Scientist: The target is a HotDog ACOT-type domain-containing protein from Victivallales: MSQSPEQLPFFLGSRLVKELDLGVGGNLYGGRMLDFTAEQAAIHAARCTGESHPVGYRFSEFYLTRPVKAGEILDFYAGKPEFGRSSVTFSIEARVGGERALRGECTFVAIGPDGRKKALKERKP

The starting binder is an antibody Fv: VH: QVQLVQSGAEVKKPGASVKVSCKASGYTFTKTAIHWVRQAPGQGLEWMGYINPKTGRTKYNEKFKGKATMTSDTSASTAYMELSSLRSDDTAVYYCARGYHRSDYFYYWGQGTTVTVSS VL: DIVMTQSPSTLSASVGDRVTITCKASQSISKYLAWYQQKPGKAPKLLISDASSLQSGVPSRFSGSGSGTEFTLTISSLQPDDFATYFCQQDVGNEYTFGQGTKLEIK

Backbone model:
Amino acid sequence: MSQSPEQLPFFLGSRLVKELDLGVGGNLYGGRMLDFTAEQAAIHAARCTGESHPVGYRFSEFYLTRPVKAGEILDFYAGKPEFGRSSVTFSIEARVGGERALRGECTFVAIGPDGRKKALKERKP
Amino acid sequence: QVQLVQSGAEVKKPGASVKVSCKASGYTFTKTAIHWVRQAPGQGLEWMGYINPKTGRTKYNEKFKGKATMTSDTSASTAYMELSSLRSDDTAVYYCARGYHRSDYFYYWGQGTTVTVSS
Amino acid sequence: DIVMTQSPSTLSASVGDRVTITCKASQSISKYLAWYQQKPGKAPKLLISDASSLQSGVPSRFSGSGSGTEFTLTISSLQPDDFATYFCQQDVGNEYTFGQGTKLEIK
Repeated sequence: MSQSPEQLPFFLGSRLVKELDLGVGGNLYGGRMLDFTAEQAAIHAARCTGESHPVGYRFSEFYLTRPVKAGEILDFYAGKPEFGRSSVTFSIEARVGGERALRGECTFVAIGPDGRKKALKERKP
Repeated sequence: QVQLVQSGAEVKKPGASVKVSCKASGYTFTKTAIHWVRQAPGQGLEWMGYINPKTGRTKYNEKFKGKATMTSDTSASTAYMELSSLRSDDTAVYYCARGYHRSDYFYYWGQGTTVTVSS
Repeated sequence: DIVMTQSPSTLSASVGDRVTITCKASQSISKYLAWYQQKPGKAPKLLISDASSLQSGVPSRFSGSGSGTEFTLTISSLQPDDFATYFCQQDVGNEYTFGQGTKLEIK
């Protein structure tokens, strides 16, 4: 019971939503939400793999589950990474005050100087 | 250990109201939302809504808007759910529940509070 | 509004049987489904999260699978302690819809 695993144990960082991030309807523009999410995901992928510039390979179906207003703070979390030979895959969520605002899954790959996939340097959760 | 301890059984007449309490211990009360789940006799589980104790924000299942009111008292580490204008079909067991640390799956449950509405 | 439909509503089985309970979502919920066990007079107990992740302390005879719209809970060799009602729950957004339940009875 007390030893249940964390669903998304890795805190990735936070973003303050500002007036300049809003769309015409007064909510956080969906493109900005995805931009914030991709940035957090890329940083996490780099830390897990030791790669300085892992490349985004696949973003799953993303659910944007509530509107987000200026002045709200997005907190980003990731699930346990799953590693392939050249890739890392993990769940990602954004939350406002503990309420889920976005969830999905990301896959990043290591690319060598020749532009081809290469084996990961590290596999750190 | 995390515990959610609910108030005792209630018997009410139609038209009355009832306020069920859920006292939390073993964790920082404001860290997670408290959810309420209903189970009518012999029936399934219905999610009713939640309260975020840190902000006071609530979200209700549409079915229970106007019926249920969720509040909390952070100084007492206690969440409340009030049911108004009770009818016989509000007879049910009412649970409070929370997730495990940054999870919304309900790992921790109160023992349930039976509310019986009869004439 | 995501509707979760379980089948069967009641399942009769004997100790040692392999049983499968199905949960269908009215729209894709990816892997975001939980399974709960409930015994009479008791609160539900979380068994599986994210379709297939077994919670600590849950016997390994329990397993979950599926994604998208169809999910299964399997008990590989039924034990006396497993006779209970089982519920699925979607957790894709901030509305937490349960299936109607499957009562697993001793034959």

How does it sit on the target?

Colleague: All structures and binding effects here are computed predictions rather than measurements. HC and LC mark the binder's heavy and light chains, each numbered sequentially.

The third HC binding loop lies along the target's N-terminal stretch. HC D104 forms salt bridges with target R95 and R100, and LC D91 with target R100 and R103. LC Y32 and V92 rest against target Y63, while HC Y50 hydrogen-bonds to target E99.

Scientist: Would I to F at LC position 29, with K to G at LC position 31, hurt the binder's grip?

Colleague: Yes, predicted binding weakens greatly. LC I29 grazes target Y63, and LC K31 hydrogen-bonds to target S91. The variant has no reliable pose. Added bulk or the lost bond could be responsible, but the edits cannot be separated.

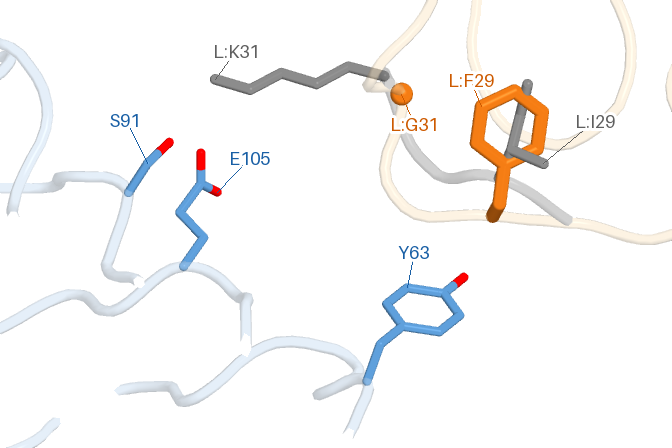
LC I to F at 29 and K to G at 31, overlaid on the earlier pose near target Y63, S91 and E105, with old side chains gray, new ones orange and target residues blue. These views use one predicted model apiece and draw its polar contacts as dashes; the discussion ignores those that don't recur across predictions.

Scientist: Tell me if D to T at LC position 91 compromises binding.

Colleague: Yes, severely, in the prediction. The aspartate holds target R100 and R103 through salt bridges and hydrogen bonds from its backbone. With neutral threonine, no convincing pose emerges, suggesting that these arginines need a countercharge.

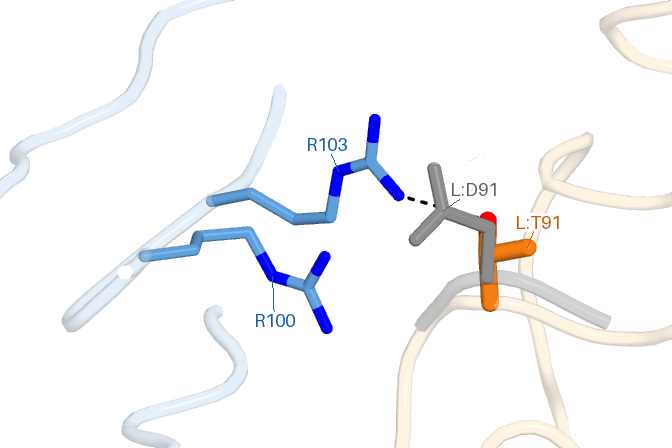
LC D to T at 91, beside target R100 and R103.

Scientist: Would V to D at LC position 92 be a gain or a loss?

Colleague: A predicted loss. Valine lies against target Y63, and the variant's placement is uncertain. Aspartate is costly to strip of water, so it probably suits that aromatic surface poorly.

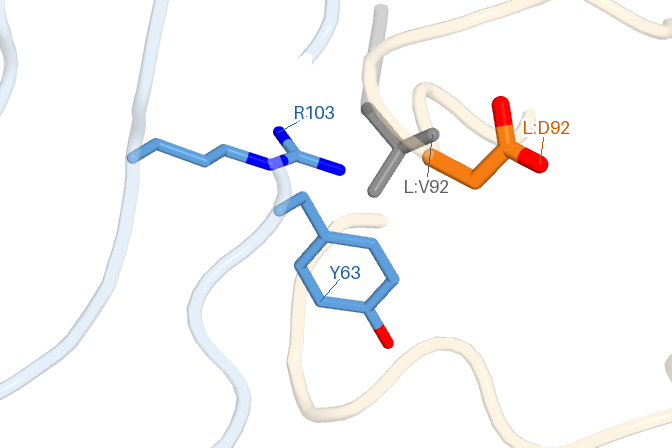
LC V to D at 92, near target Y63 and R103.

Scientist: Is N to F at HC position 52 likely to make the binder stickier?

Colleague: Yes, it is predicted to be stickier, and becomes the running best. A hydrogen bond to the target G97 backbone gives way to packing against target G97 and G98. Glycines leave backbone exposed, which plausibly suits a flat ring. The gain comes despite losses elsewhere, including LC K31's bond to target S91.

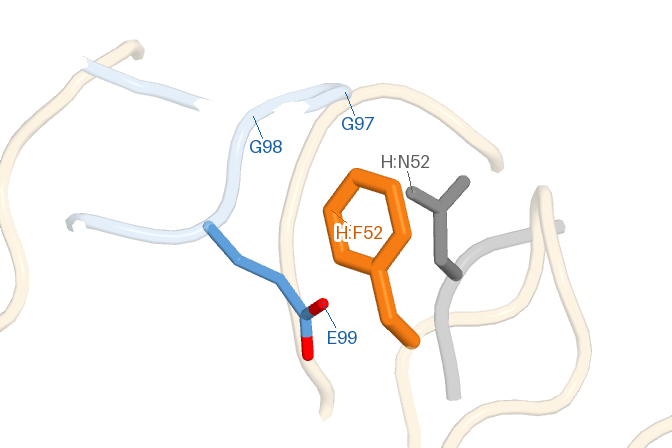
HC N to F at 52, beside target G97, G98 and E99.

Scientist: After Y to A at HC position 100, how well does it bind?

Colleague: Better, by prediction, so alanine carries forward. Tyrosine contacts target Q3 and P5, while alanine keeps only P5. A small side chain may let the loop settle more easily against this stretch.

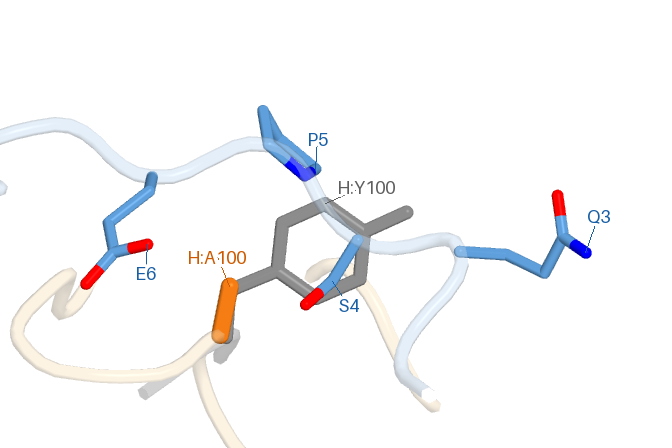
HC Y to A at 100, with target Q3 through E6.

Scientist: Compared with the running best, is weaker binding predicted for F to N at HC position 52, with K to Q at LC position 31?

Colleague: Yes, much weaker binding is predicted. In the running best, HC F52 covers target G98 and E99, and LC K31 forms a salt bridge with target E105. The variant cannot be placed reliably. Undoing the earlier gain probably contributes, but the lost charge may too.

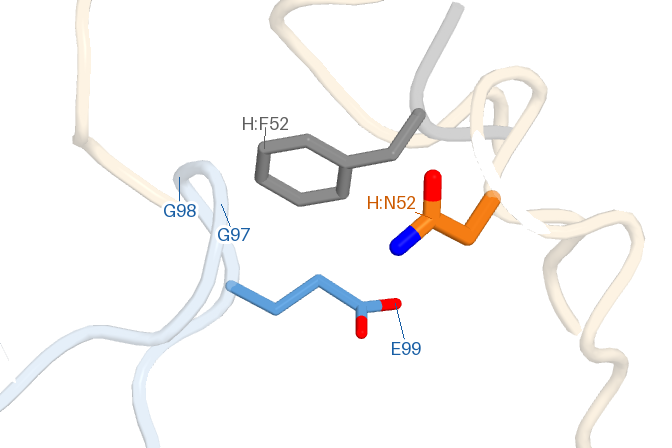
HC F to N at 52, near target G97, G98 and E99.

Scientist: Would G to T at HC position 99, with D to Y at HC position 104, hurt its grip?

Colleague: Yes, modelled binding drops sharply. HC G99 has no consistent target contact, while HC D104 pairs with target R95 and R100, despite the like charge of target E93 nearby. No dependable pose remains. Losing those salt bridges is a plausible cause, though threonine could also strain the loop.

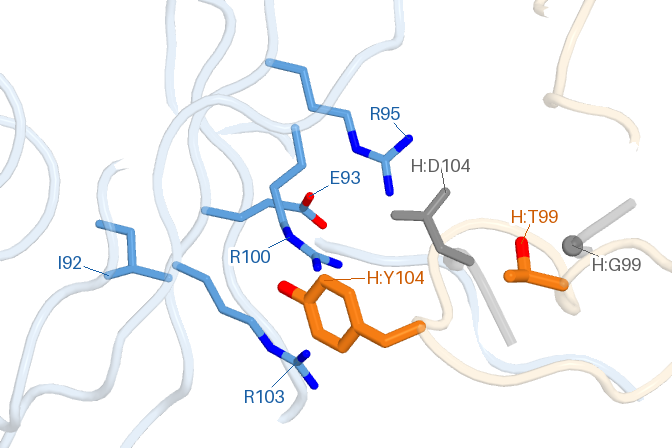
HC G to T at 99 and D to Y at 104, with target E93, R95, R100 and R103.

Scientist: Tell me if R to W at HC position 57, with Y to M at LC position 96, compromises binding.

Colleague: Yes, it is expected to suffer badly. HC R57 lies against target E99 and forms a salt bridge with it, although positive target R66 is close. LC Y96 only brushes target R100. The variant's pose is unresolved, and neither edit can be blamed alone.

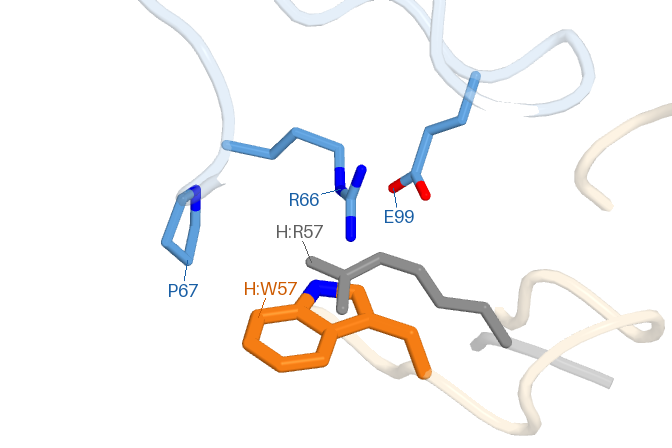
HC R to W at 57, beside target R66, P67 and E99.

Scientist: Would Y to L at HC position 50 be a gain or a loss?

Colleague: A computed loss. Tyrosine both touches and hydrogen-bonds to target E99. Leucine makes no lasting contact, and HC R57 also stops packing there. The ring's reach and its hydroxyl probably help hold that glutamate.

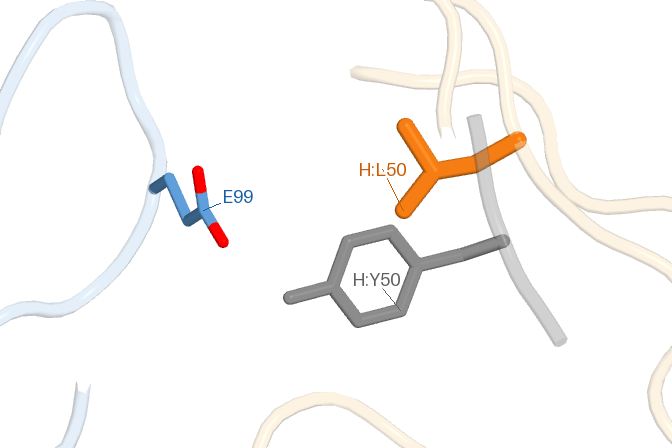
HC Y to L at 50, with target E99.

Scientist: Is Y to A at HC position 107, with D to E at LC position 91, likely to make it stickier?

Colleague: No, it is predicted to be far less sticky. Alanine gives up tyrosine's packing against target S4 and P5. Glutamate keeps the salt bridges to target R100 and R103, but its backbone no longer bonds to R100, and the pose shifts. Either edit could be responsible; preserving charge is apparently insufficient here.

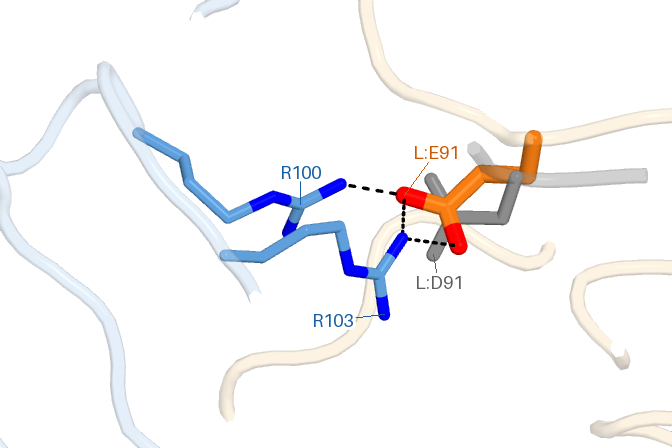
LC D to E at 91, beside target R100 and R103.

Scientist: After V to M at LC position 92, how well does it bind?

Colleague: Less well, by prediction. Methionine retains the contact with target Y63, and its backbone bonds to target R103. Other contacts appear, but HC F52 and R57 both lose their packing against target E99. That loss may outweigh the additions.

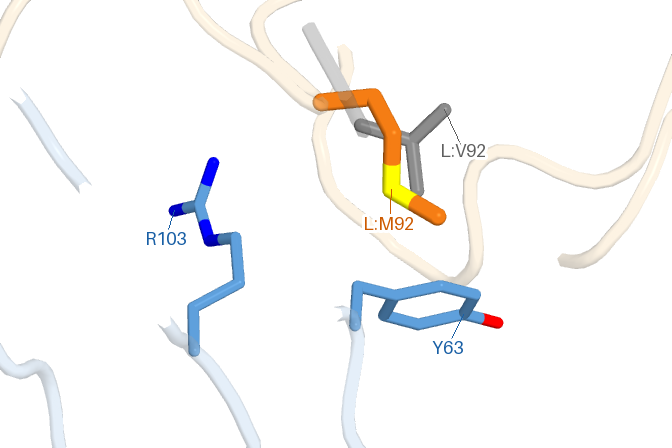
LC V to M at 92, near target Y63 and R103.

Scientist: Is weaker binding expected from K to N at HC position 31, with S to F at HC position 103?

Colleague: No, better binding is predicted, and both edits join the running best. HC position 31 has no stable target contact either way. At HC position 103, serine's contact with target Q7 becomes a ring against target P5, a commonly favorable pairing. HC H101 also gains hydrogen bonds to target E6 and the P5 backbone. Phenylalanine's share of the gain is not isolated.

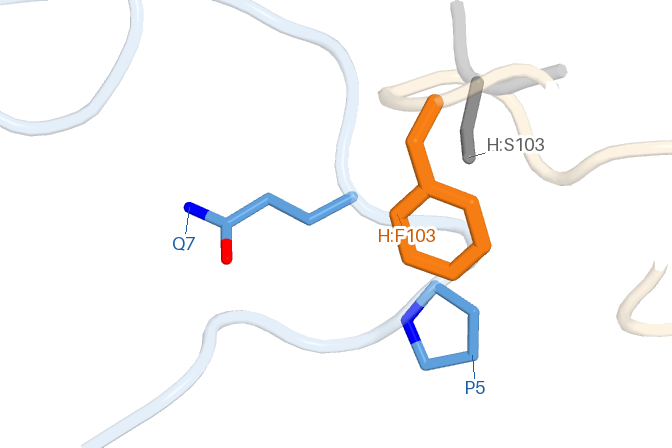
HC S to F at 103, with target P5 and Q7.

Scientist: Would R to N at HC position 102, with N to D at LC position 94, hurt its grip?

Colleague: Yes, predicted binding weakens. HC N102 keeps arginine's contact with target Q3 and adds a hydrogen bond. However, LC N94 bonds to target T65 and R100, including the latter's backbone, whereas aspartate merely skims T65. Its side chain lacks asparagine's hydrogen-bond donor, which may matter, though the HC edit could contribute.

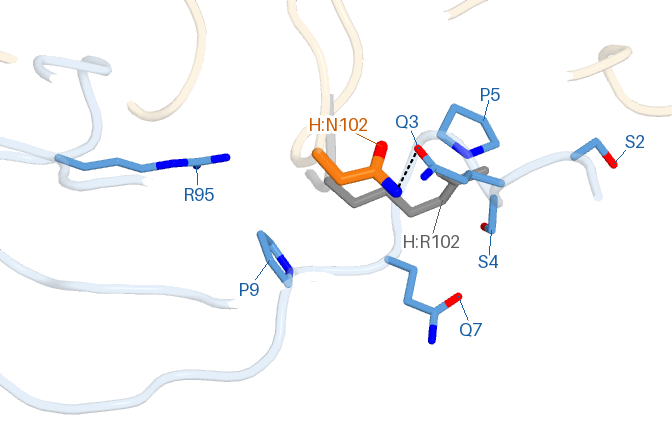
HC R to N at 102, with target Q3, P5, Q7 and R95.

Scientist: Tell me if A to Y at HC position 100 compromises binding.

Colleague: Yes, the computed loss is large. Alanine sits against target P5, but the restored tyrosine finds no steady partner. HC H101 loses its bonds to target P5 and E6, while HC F103 picks up target P9 and E93. The bulk seems to rearrange the loop, consistent with alanine's earlier advantage.

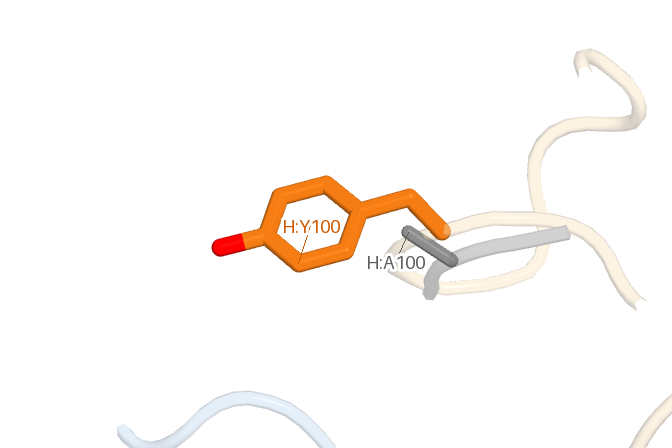
HC A to Y at 100, with the old binder overlaid on the new pose and no target residue close enough to draw.

Scientist: Would S to G at LC position 56, with G to R at LC position 93, be a gain or a loss?

Colleague: A predicted gain, and both edits are kept. LC position 56 loses a faint contact with target S2. At LC position 93, glycine grazes target T65, and arginine grazes Y63 as well. HC R57 gains packing against target R66. These small changes do not clearly explain the improvement.

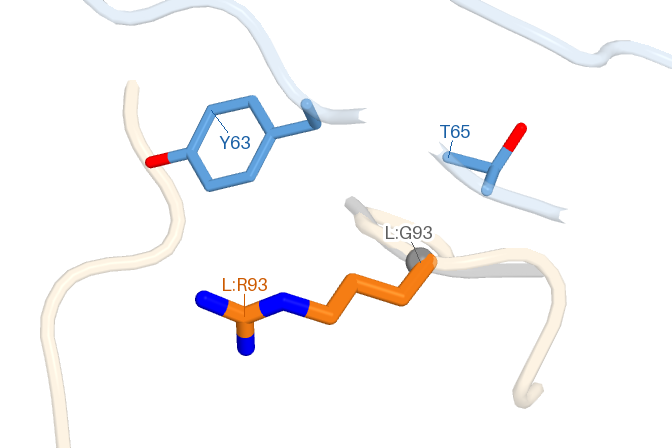
LC G to R at 93, near target Y63 and T65.

Scientist: Is R to Y at LC position 93, with N to D at LC position 94, likely to make it stickier?

Colleague: No, much less sticky is the prediction. Tyrosine meets target Y63 more fully, and aspartate rests against target T65. But LC N94's hydrogen bonds to target R100 disappear, as does HC Y50's packing against target E99. Both variants carrying LC D94 fall back, which hints that asparagine matters, though neither isolates it.

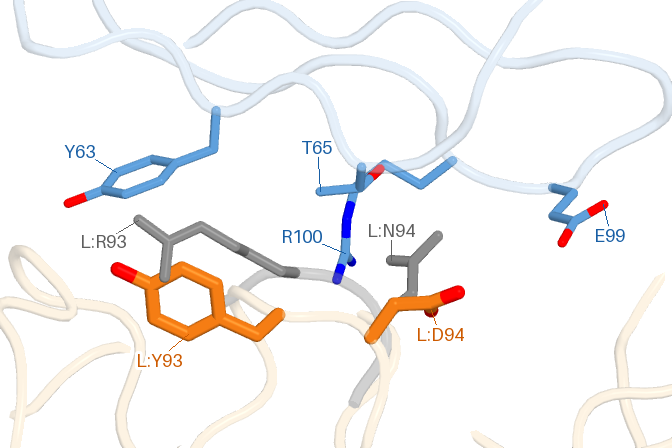
LC R to Y at 93 and N to D at 94, with target Y63, T65, E99 and R100.

Scientist: Which design is best overall?

Colleague: This one: VH: QVQLVQSGAEVKKPGASVKVSCKASGYTFTNTAIHWVRQAPGQGLEWMGYIFPKTGRTKYNEKFKGKATMTSDTSASTAYMELSSLRSDDTAVYYCARGAHRFDYFYYWGQGTTVTVSS VL: DIVMTQSPSTLSASVGDRVTITCKASQSISKYLAWYQQKPGKAPKLLISDASSLQGGVPSRFSGSGSGTEFTLTISSLQPDDFATYFCQQDVRNEYTFGQGTKLEIK

It carries HC N31, F52, A100 and F103, plus LC G56 and R93. It is predicted to bind far better than the start, with a confidently modelled interface.

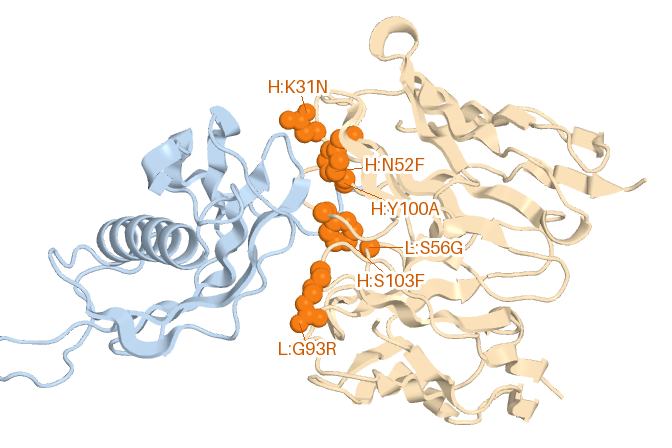
The final complex, with the target pale blue, the binder pale orange and side chains differing from the start as orange spheres.

Scientist: What does this target want from a binder?

Colleague: The predictions favor aspartates at LC position 91 and HC position 104, facing the target's R95, R100 and R103 cluster, with LC N94 hydrogen-bonding to target R100. Around target G98 and E99, they favor HC Y50's hydroxyl-bearing ring, HC F52's flat face and HC R57's positive charge. Target Y63 suits aromatic LC Y32 and compact, nonpolar LC V92. Target P5 suits small HC A100 alongside aromatic HC F103 and Y107.

They disfavor removing the charge at LC position 91, putting aspartate or methionine at LC position 92, or restoring bulk at HC position 100. Replacing HC R57, D104 or Y107, or LC N94, also looks risky, although that evidence comes only from paired edits.